# A minibinder against a Neptunomonas receiver domain

The target is a response regulator receiver domain-containing protein from Neptunomonas, and the sequence used may represent just one domain of it. The site combines a helical surface with neighbouring loops. Every structure and effect described here is a prediction, and no binding measurement contributes.

Target sequence: MNNTLLIVDDSRVSRMILSKVFSSLASDWTVIEAENGEGAIQQAEKHQPSLIIMDLNMPLLNGLDAALILKPKMPNTTFVILTADIQESSKAKVNSLGIHFIEKPITESVVQQALEFWSTEHV

The starting binder, 81 residues long: QRLTRRERRRRLRQRFRQFKRRVRPQFRGSGLSEVFDRRESVLERLFEDFLDEDEDVDEEDLEAFRRYYRQVIEVAARRSR

The two are predicted to dock like this:
Amino acid sequence: MNNTLLIVDDSRVSRMILSKVFSSLASDWTVIEAENGEGAIQQAEKHQPSLIIMDLNMPLLNGLDAALILKPKMPNTTFVILTADIQESSKAKVNSLGIHFIEKPITESVVQQALEFWSTEHV
Amino acid sequence: QRLTRRERRRRLRQRFRQFKRRVRPQFRGSGLSEVFDRRESVLERLFEDFLDEDEDVDEEDLEAFRRYYRQVIEVAARRSR
Repeated sequence: MNNTLLIVDDSRVSRMILSKVFSSLASDWTVIEAENGEGAIQQAEKHQPSLIIMDLNMPLLNGLDAALILKPKMPNTTFVILTADIQESSKAKVNSLGIHFIEKPITESVVQQALEFWSTEHV
Repeated sequence: QRLTRRERRRRLRQRFRQFKRRVRPQFRGSGLSEVFDRRESVLERLFEDFLDEDEDVDEEDLEAFRRYYRQVIEVAARRSR
């Protein structure tokens, strides 16, 4: 019943900021976190989040790699990748898979866009 | 190292204020003062919340927050053109 957000970012400042901004806009969501792509897979498989917001640039298994692994397993989950450069996110093959990209930094507008993607896919 | 939690937080606040004073003039004279003032207060609130909620704030965390601050201001400056 309760919606769950999974935040994936190797910076704890980034995770704190995203969590606070998100909760200010959607206070009834449960927020869980992971520090890297491998952790994201473990948390996502365990908790089946409604929305995953994930940093693109992470060592070893980056955010896009993790999303590509998870997307086929979790068809009801909205995937959002945060990138420093939106043009990098426009590579056509990835966009056709229903993975959304939003430009950093993490602001209220970014969180509203992520929630809008989720709301559109949920309605 | 030997600093109390209160002394560490005071030191970090001072360094963040010094950082803000260095960055703010870079955008002065561009007509973006009101945009920066509005965003600065939100960023300051987030920084204070971070300090209040986390006992183990360190130099790496401060640097991450400085980087975040610069990114927010730079994006706002681009979009206000």

The target's helical surface presents nonpolar V13, M16 and I17 between positively charged R12 and K20, while a loop supplies P105 and I106. The binder approaches with helix 2, helix 3 and the loop joining them. All mutations are in the binder, and each mutant is built from and compared with the incumbent, the best design so far.

## Helix 3 and the connecting loop

The first mutant carries Y68Q. In helix 3, Y68 lies against target I17, P105 and I106 and forms a hydrogen bond to the I106 backbone. On this prediction, Y68Q would make binding weaker. The mutant cannot be placed reliably on the target. Glutamine can form hydrogen bonds, but probably lacks the reach and broad face of tyrosine.

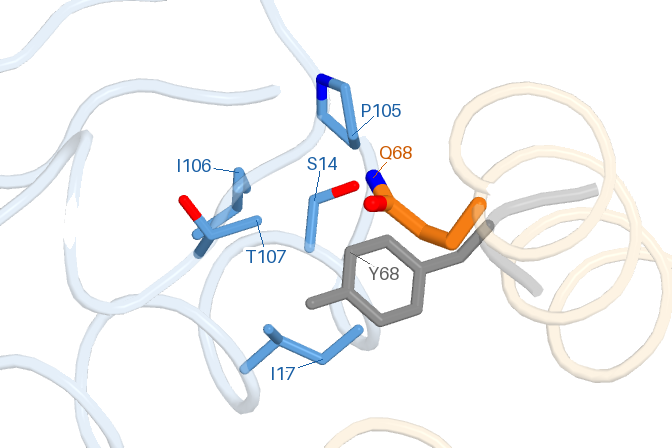
Y68Q near target I17, P105 and I106, with the old side chain gray, the new one orange and target residues blue. Dashes in these pictures mark polar contacts in a single prediction; the text goes by what most predictions agree on, which may be fewer bonds.

V57K alters a loop valine that only grazes target R12. Carrying V57K, the modelled complex appears as stable as the incumbent's. Lysine remains equally peripheral, which may explain why its positive charge is tolerated. The valine stays.

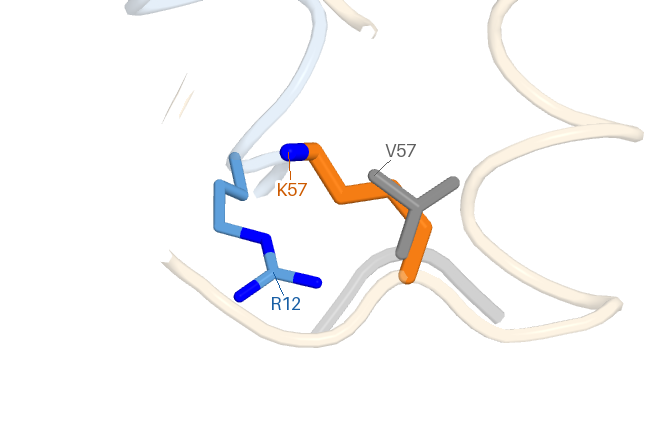
V57K beside target R12.

A64E and F65K change adjacent residues of helix 3, where A64 touches target V13 and F65 covers V13 and I17. Should both be made, recognition of the target is expected to deteriorate sharply. No dependable binding arrangement emerges. Burying charges against nonpolar side chains costs them their hydration, a likely explanation, although the two effects cannot be separated.

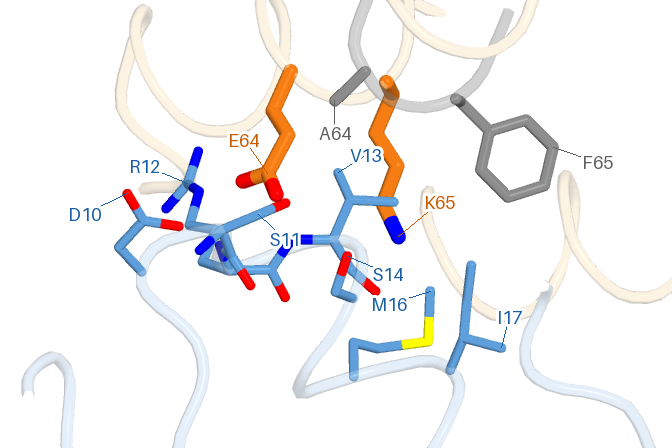
A64E and F65K, laid onto the earlier design's pose, near target V13 and I17.

The next mutant pairs D61E with Q71E, both in helix 3. D61 forms a salt bridge with target R12, and Q71 rests on P105. Introducing them leaves predicted affinity essentially unchanged. E61 keeps the bridge and reaches V13, E71 stays on P105, and binder E55 also pairs with R12. Extra contacts need not bring a gain, perhaps because exposed charges are already well served by water. Neither mutation is kept.

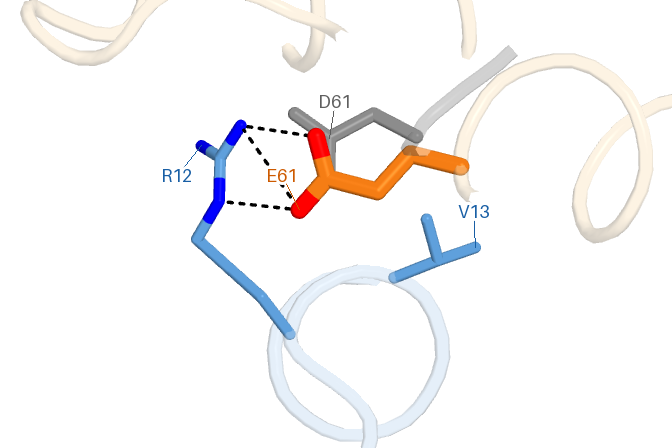
D61E with target R12 and V13.

## Helices 2 and 3 across the site

D49A comes together with D58T. D49, in helix 2, lies against target K20, while D58 in the loop brushes R12. Put simply, the pair is predicted to make this binder stick more tightly, and the mutant becomes the incumbent. A49 still touches K20, and T58 has no lasting target contact. The contacts do not explain the gain, and neither mutation can claim it alone.

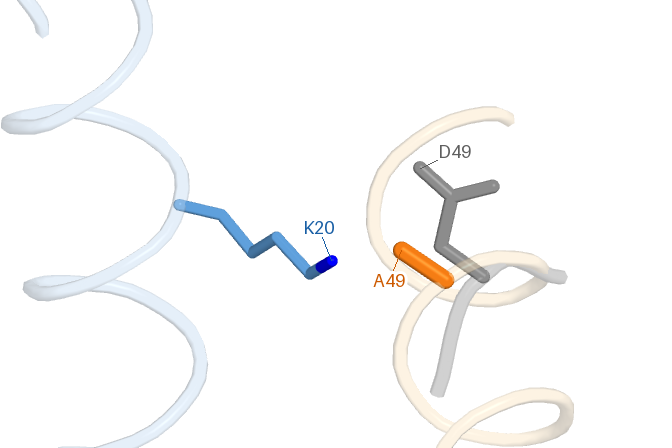
D49A beside target K20.

Y68F removes the hydroxyl from the tyrosine that spans target I17, P105 and I106 and bonds to the I106 backbone. On this prediction, Y68F would make binding far weaker. The mutant finds no convincing placement despite retaining a ring. Taken with Y68Q, this suggests that the position needs both the ring and the hydrogen-bonding group at its tip.

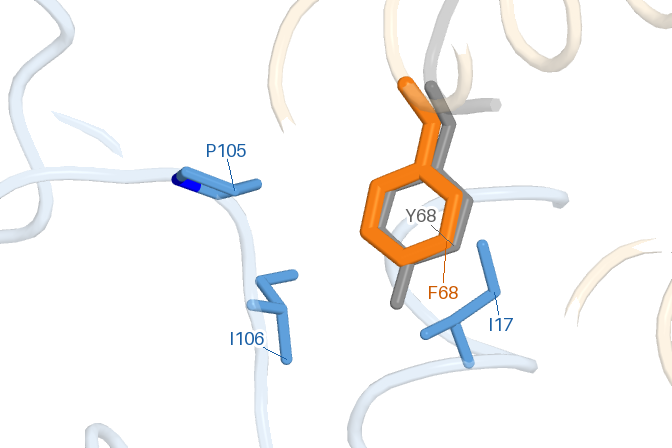
Y68F with target I17, P105 and I106.

F65L and V72L exchange nonpolar residues in helix 3, where F65 covers target V13 and I17 and V72 meets P105. Carrying both, the modelled complex appears less stable than the incumbent's. L72 still meets P105, but L65 loses steady contact with the target. The shorter reach of leucine at 65 is the likelier cause, though it is not tested alone.

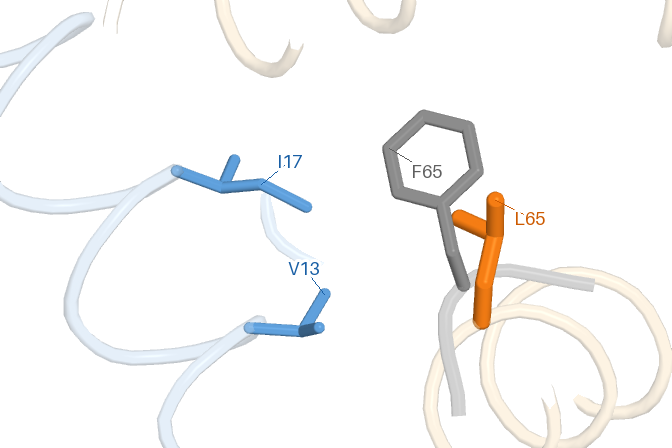
F65L near target V13 and I17.

L46E replaces a helix 2 leucine that, in this incumbent, only skims target M16, I17, K20 and V21. Should L46E be made, recognition is predicted to deteriorate greatly. The complex no longer has a well-defined arrangement. Even with K20 nearby, a carboxylate seems ill suited to these mostly nonpolar surroundings, and leucine may also support the binder's own fold.

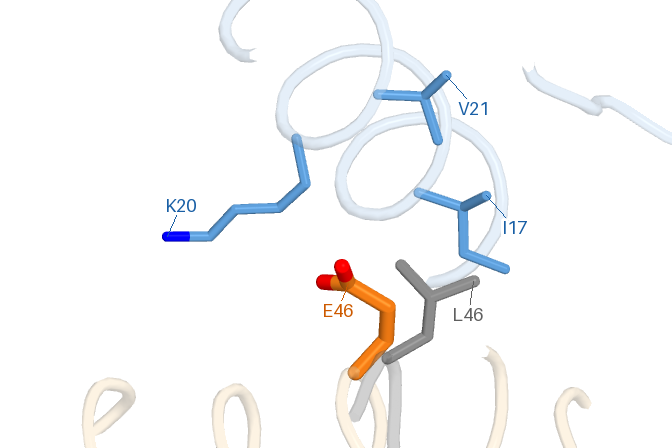
L46E, laid onto the earlier design's pose, near target I17, K20 and V21.

## The surface around target R12 and V13

D54F changes a loop aspartate that pairs with target R12 in the starting design but has no persistent contact in the incumbent. Introducing D54F greatly increases predicted affinity, and this mutant becomes the incumbent. F54 settles against R12, V13 and M16, and binder E53 now touches M16 too. The ring probably shields a nonpolar patch that aspartate left uncovered, including the hydrocarbon portion of the arginine.

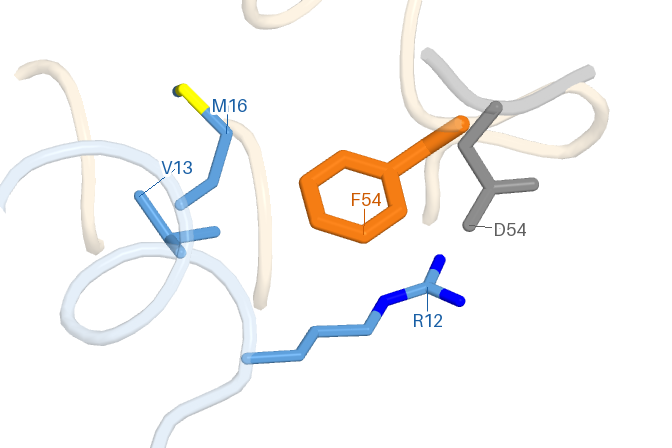
D54F with target R12, V13 and M16.

F50W and A64W enlarge two residues: F50 in helix 2 covers target V13 and M16, and A64 in helix 3 touches V13. Put simply, the pair is expected to make this binder stick far less tightly. W50 retains its partners, while W64 spreads over S11, V13, S14 and I17 and hydrogen-bonds to S11. Binder E53 gains a salt bridge with K20, but F54 and F65 both lose V13. Crowding by either tryptophan, or both, may displace rings that already fit.

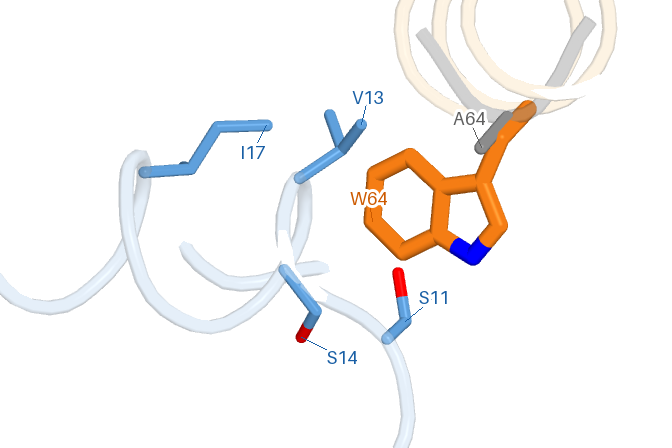
A64W among target S11, V13, S14 and I17.

D56E lengthens a loop residue that has a backbone hydrogen bond with target R12. On this prediction, D56E would make binding no different. The bond persists, as is plausible for an interaction that depends little on side-chain length. D56 stays.

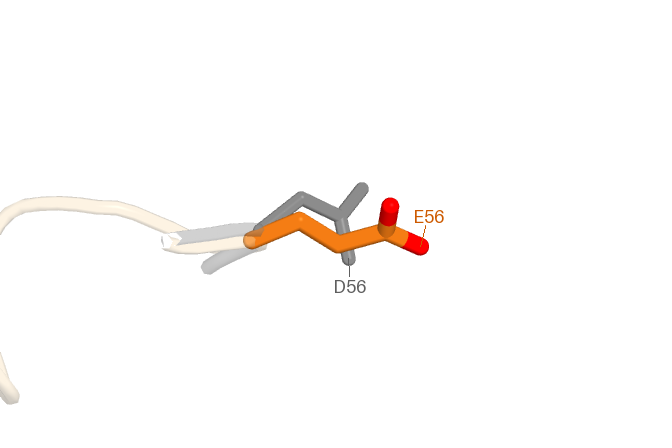
D56E, with no target residue close enough to be drawn.

## The flanks at target P105 and K20

Q71R places a positive charge where the helix 3 glutamine rests on target P105. Carrying Q71R, the modelled complex appears about as stable as the incumbent's. R71 keeps that contact while approaching the like-charged K104. With glutamate also tolerated earlier, this position seems largely indifferent to charge. Q71 is retained.

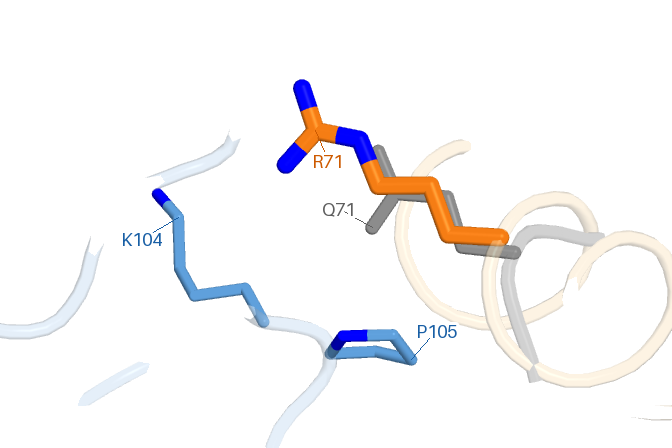
Q71R near target K104 and P105.

F50E is combined with R78E. F50 covers target V13 and M16; R78, in helix 3, pairs with target E103 in the starting design but has no steady partner in the incumbent. Should both be made, recognition is expected to deteriorate severely. The mutant has no trustworthy position on the target. A charge replacing the nonpolar cover at 50 is the likelier cause, although R78E may contribute.

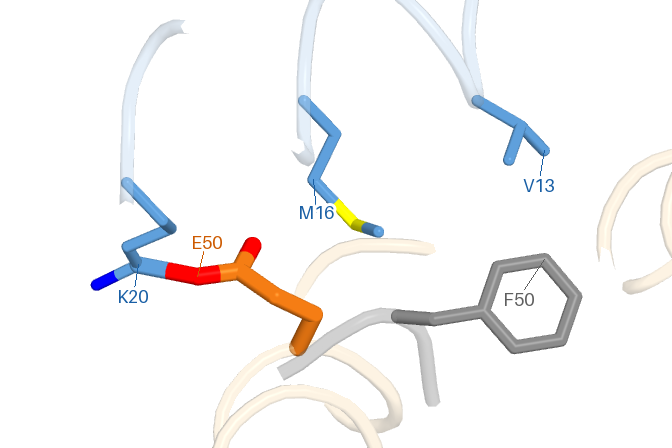
F50E near target V13, M16 and K20.

A49R and E53Q both lie in helix 2, where A49 lightly touches target M16 and K20, and E53 rests on M16. Introducing the pair decreases predicted affinity. R49 contacts M16 and K20, bringing its charge close to the lysine's, while Q53 barely reaches M16. Binder D61 lies closer against R12, but F54 loses V13. Adding a positive charge and removing a negative one beside K20 is plausibly unfavourable, though their shares are unknown.

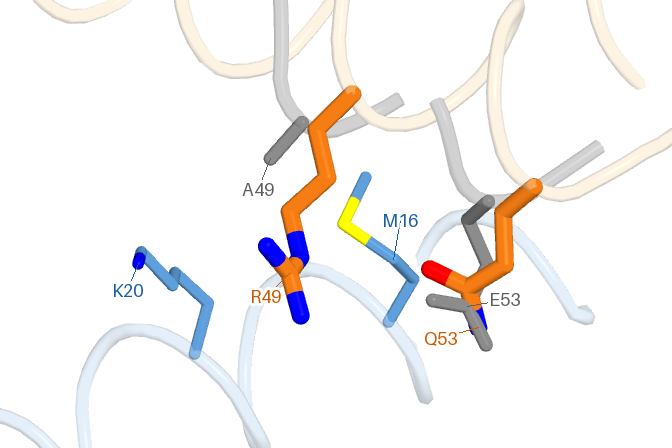
A49R and E53Q with target M16 and K20.

## The face of the target helix

D61N and F65Y alter helix 3, where D61 bridges to target R12 and touches V13, and F65 covers V13 and I17. Put simply, the pair is predicted to leave this binder sticking much as before. Y65 keeps both partners, while N61 keeps only V13. The backbone hydrogen bond with R12 passes from binder D56 to E53, and V72 gains target T107. The salt bridge seems dispensable in this setting. Neither mutation is adopted.

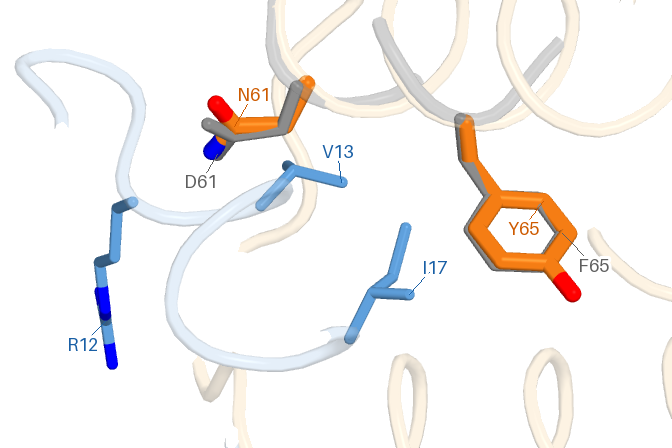
D61N and F65Y with target R12, V13 and I17.

L46A shortens the helix 2 leucine, which now lies against target V21. On this prediction, L46A would make binding much weaker. A46 touches I17 instead, and binder R39, F50 and R78 gain contacts with target T107, R12 and E103, respectively. However, F54 loses V13 and M16. Together with L46E, this suggests that nonpolar bulk at 46 holds the interface in register.

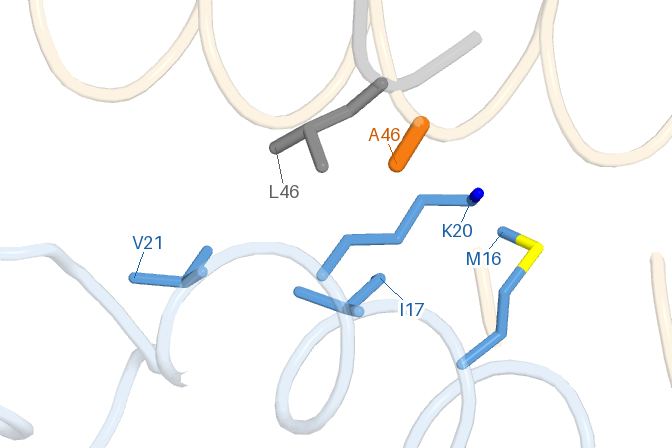
L46A near target M16, I17, K20 and V21.

F65Y alone adds a hydroxyl to the ring covering target V13 and I17. Carrying F65Y, the modelled complex appears as stable as the incumbent's. Both contacts remain, and F65 is kept. Since the mutants with leucine or lysine here fared worse, albeit with companion mutations, an aromatic ring seems to be the useful feature.

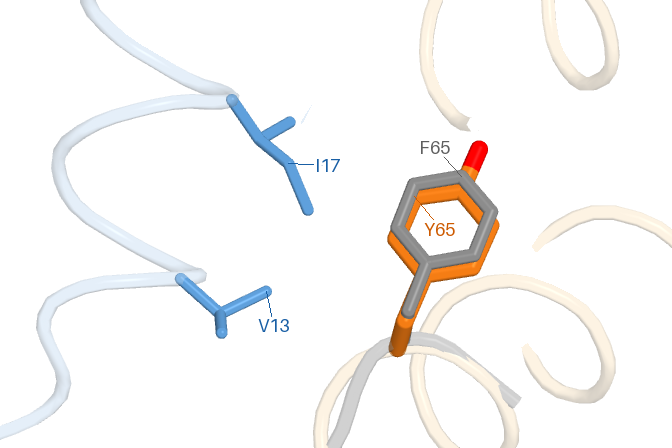
F65Y with target V13 and I17.

F54Y is paired with D61N. Loop residue F54 covers target R12, V13 and M16, while D61 bridges to R12 and touches V13. Should both be made, recognition is predicted to deteriorate sharply. Y54 still touches R12 and V13 and hydrogen-bonds to their backbone, but leaves M16. N61 keeps only V13, and binder D56 loses its bond with R12. Because D61N was tolerated alongside F65Y, suspicion falls on the new hydroxyl pulling the ring away from M16, though a joint effect remains possible.

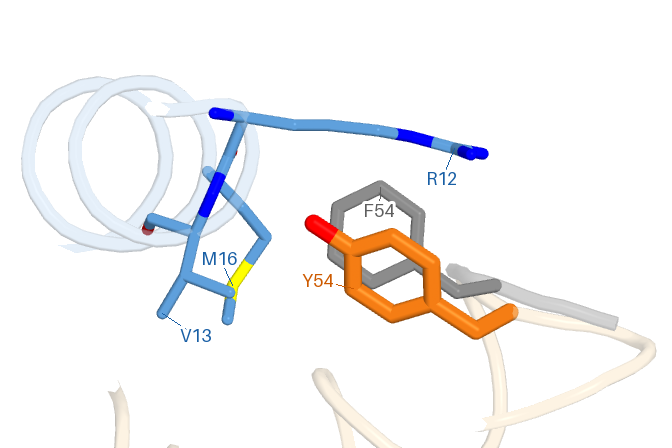
F54Y with target R12, V13 and M16.

S30R accompanies F50M. S30 sits in a loop without steady target contact, and F50 covers target V13 and M16. Introducing the pair increases predicted affinity, making this mutant the incumbent. R30 likewise has no lasting partner, while M50 keeps both contacts. Flexible methionine may fit beside binder F54 more comfortably than another ring, but an indirect effect of S30R cannot be excluded.

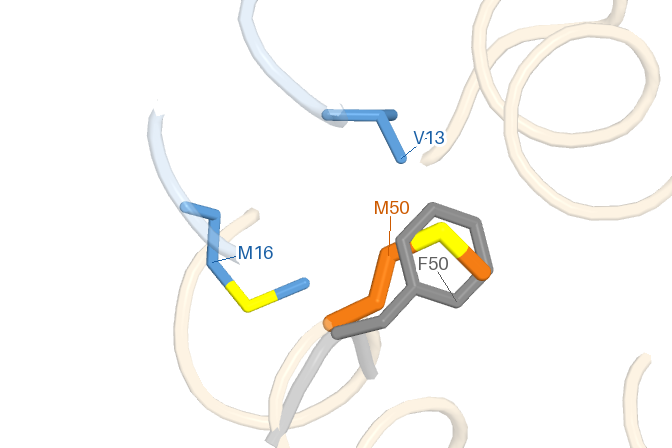
F50M with target V13 and M16.

## The assembled interface

The best design overall carries S30R, D49A, F50M, D54F and D58T. It is predicted to bind far better than the starting binder, with a confidently modelled interface.

Final sequence: QRLTRRERRRRLRQRFRQFKRRVRPQFRGRGLSEVFDRRESVLERLFEAMLDEFEDVTEEDLEAFRRYYRQVIEVAARRSR

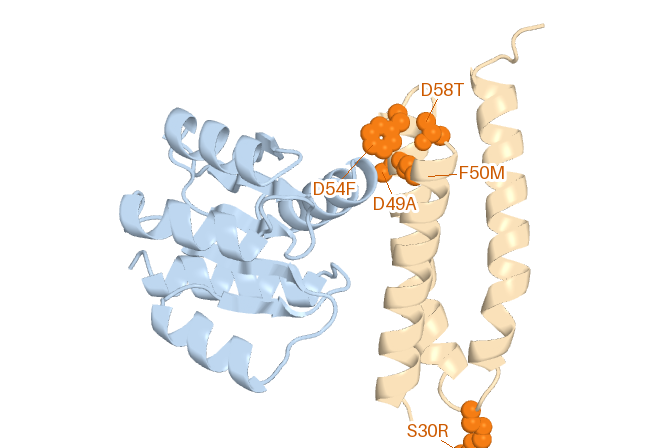
The final complex, with the target pale blue, the binder pale orange and side chains differing from the start as orange spheres.

The predictions favour close nonpolar coverage of target V13, M16 and I17. On the binder, that means phenylalanine at 54, methionine or phenylalanine at 50, an aromatic ring at 65 and probably a small residue at 64. Leucine at 46 appears to support this arrangement. Tyrosine at 68 is favoured for linking I17 to the P105 loop through both its ring and its hydrogen bond to I106.

At the edges, the favoured design places D61 by target R12, A49 and E53 by K20, and V72 and V75 on P105, while binder positions 56, 57 and 71 tolerate the substitutions tried. The predictions argue against charges on the nonpolar patch, added positive charge beside K20, crowding around V13, and new hydrogen bonds gained at the expense of existing packing.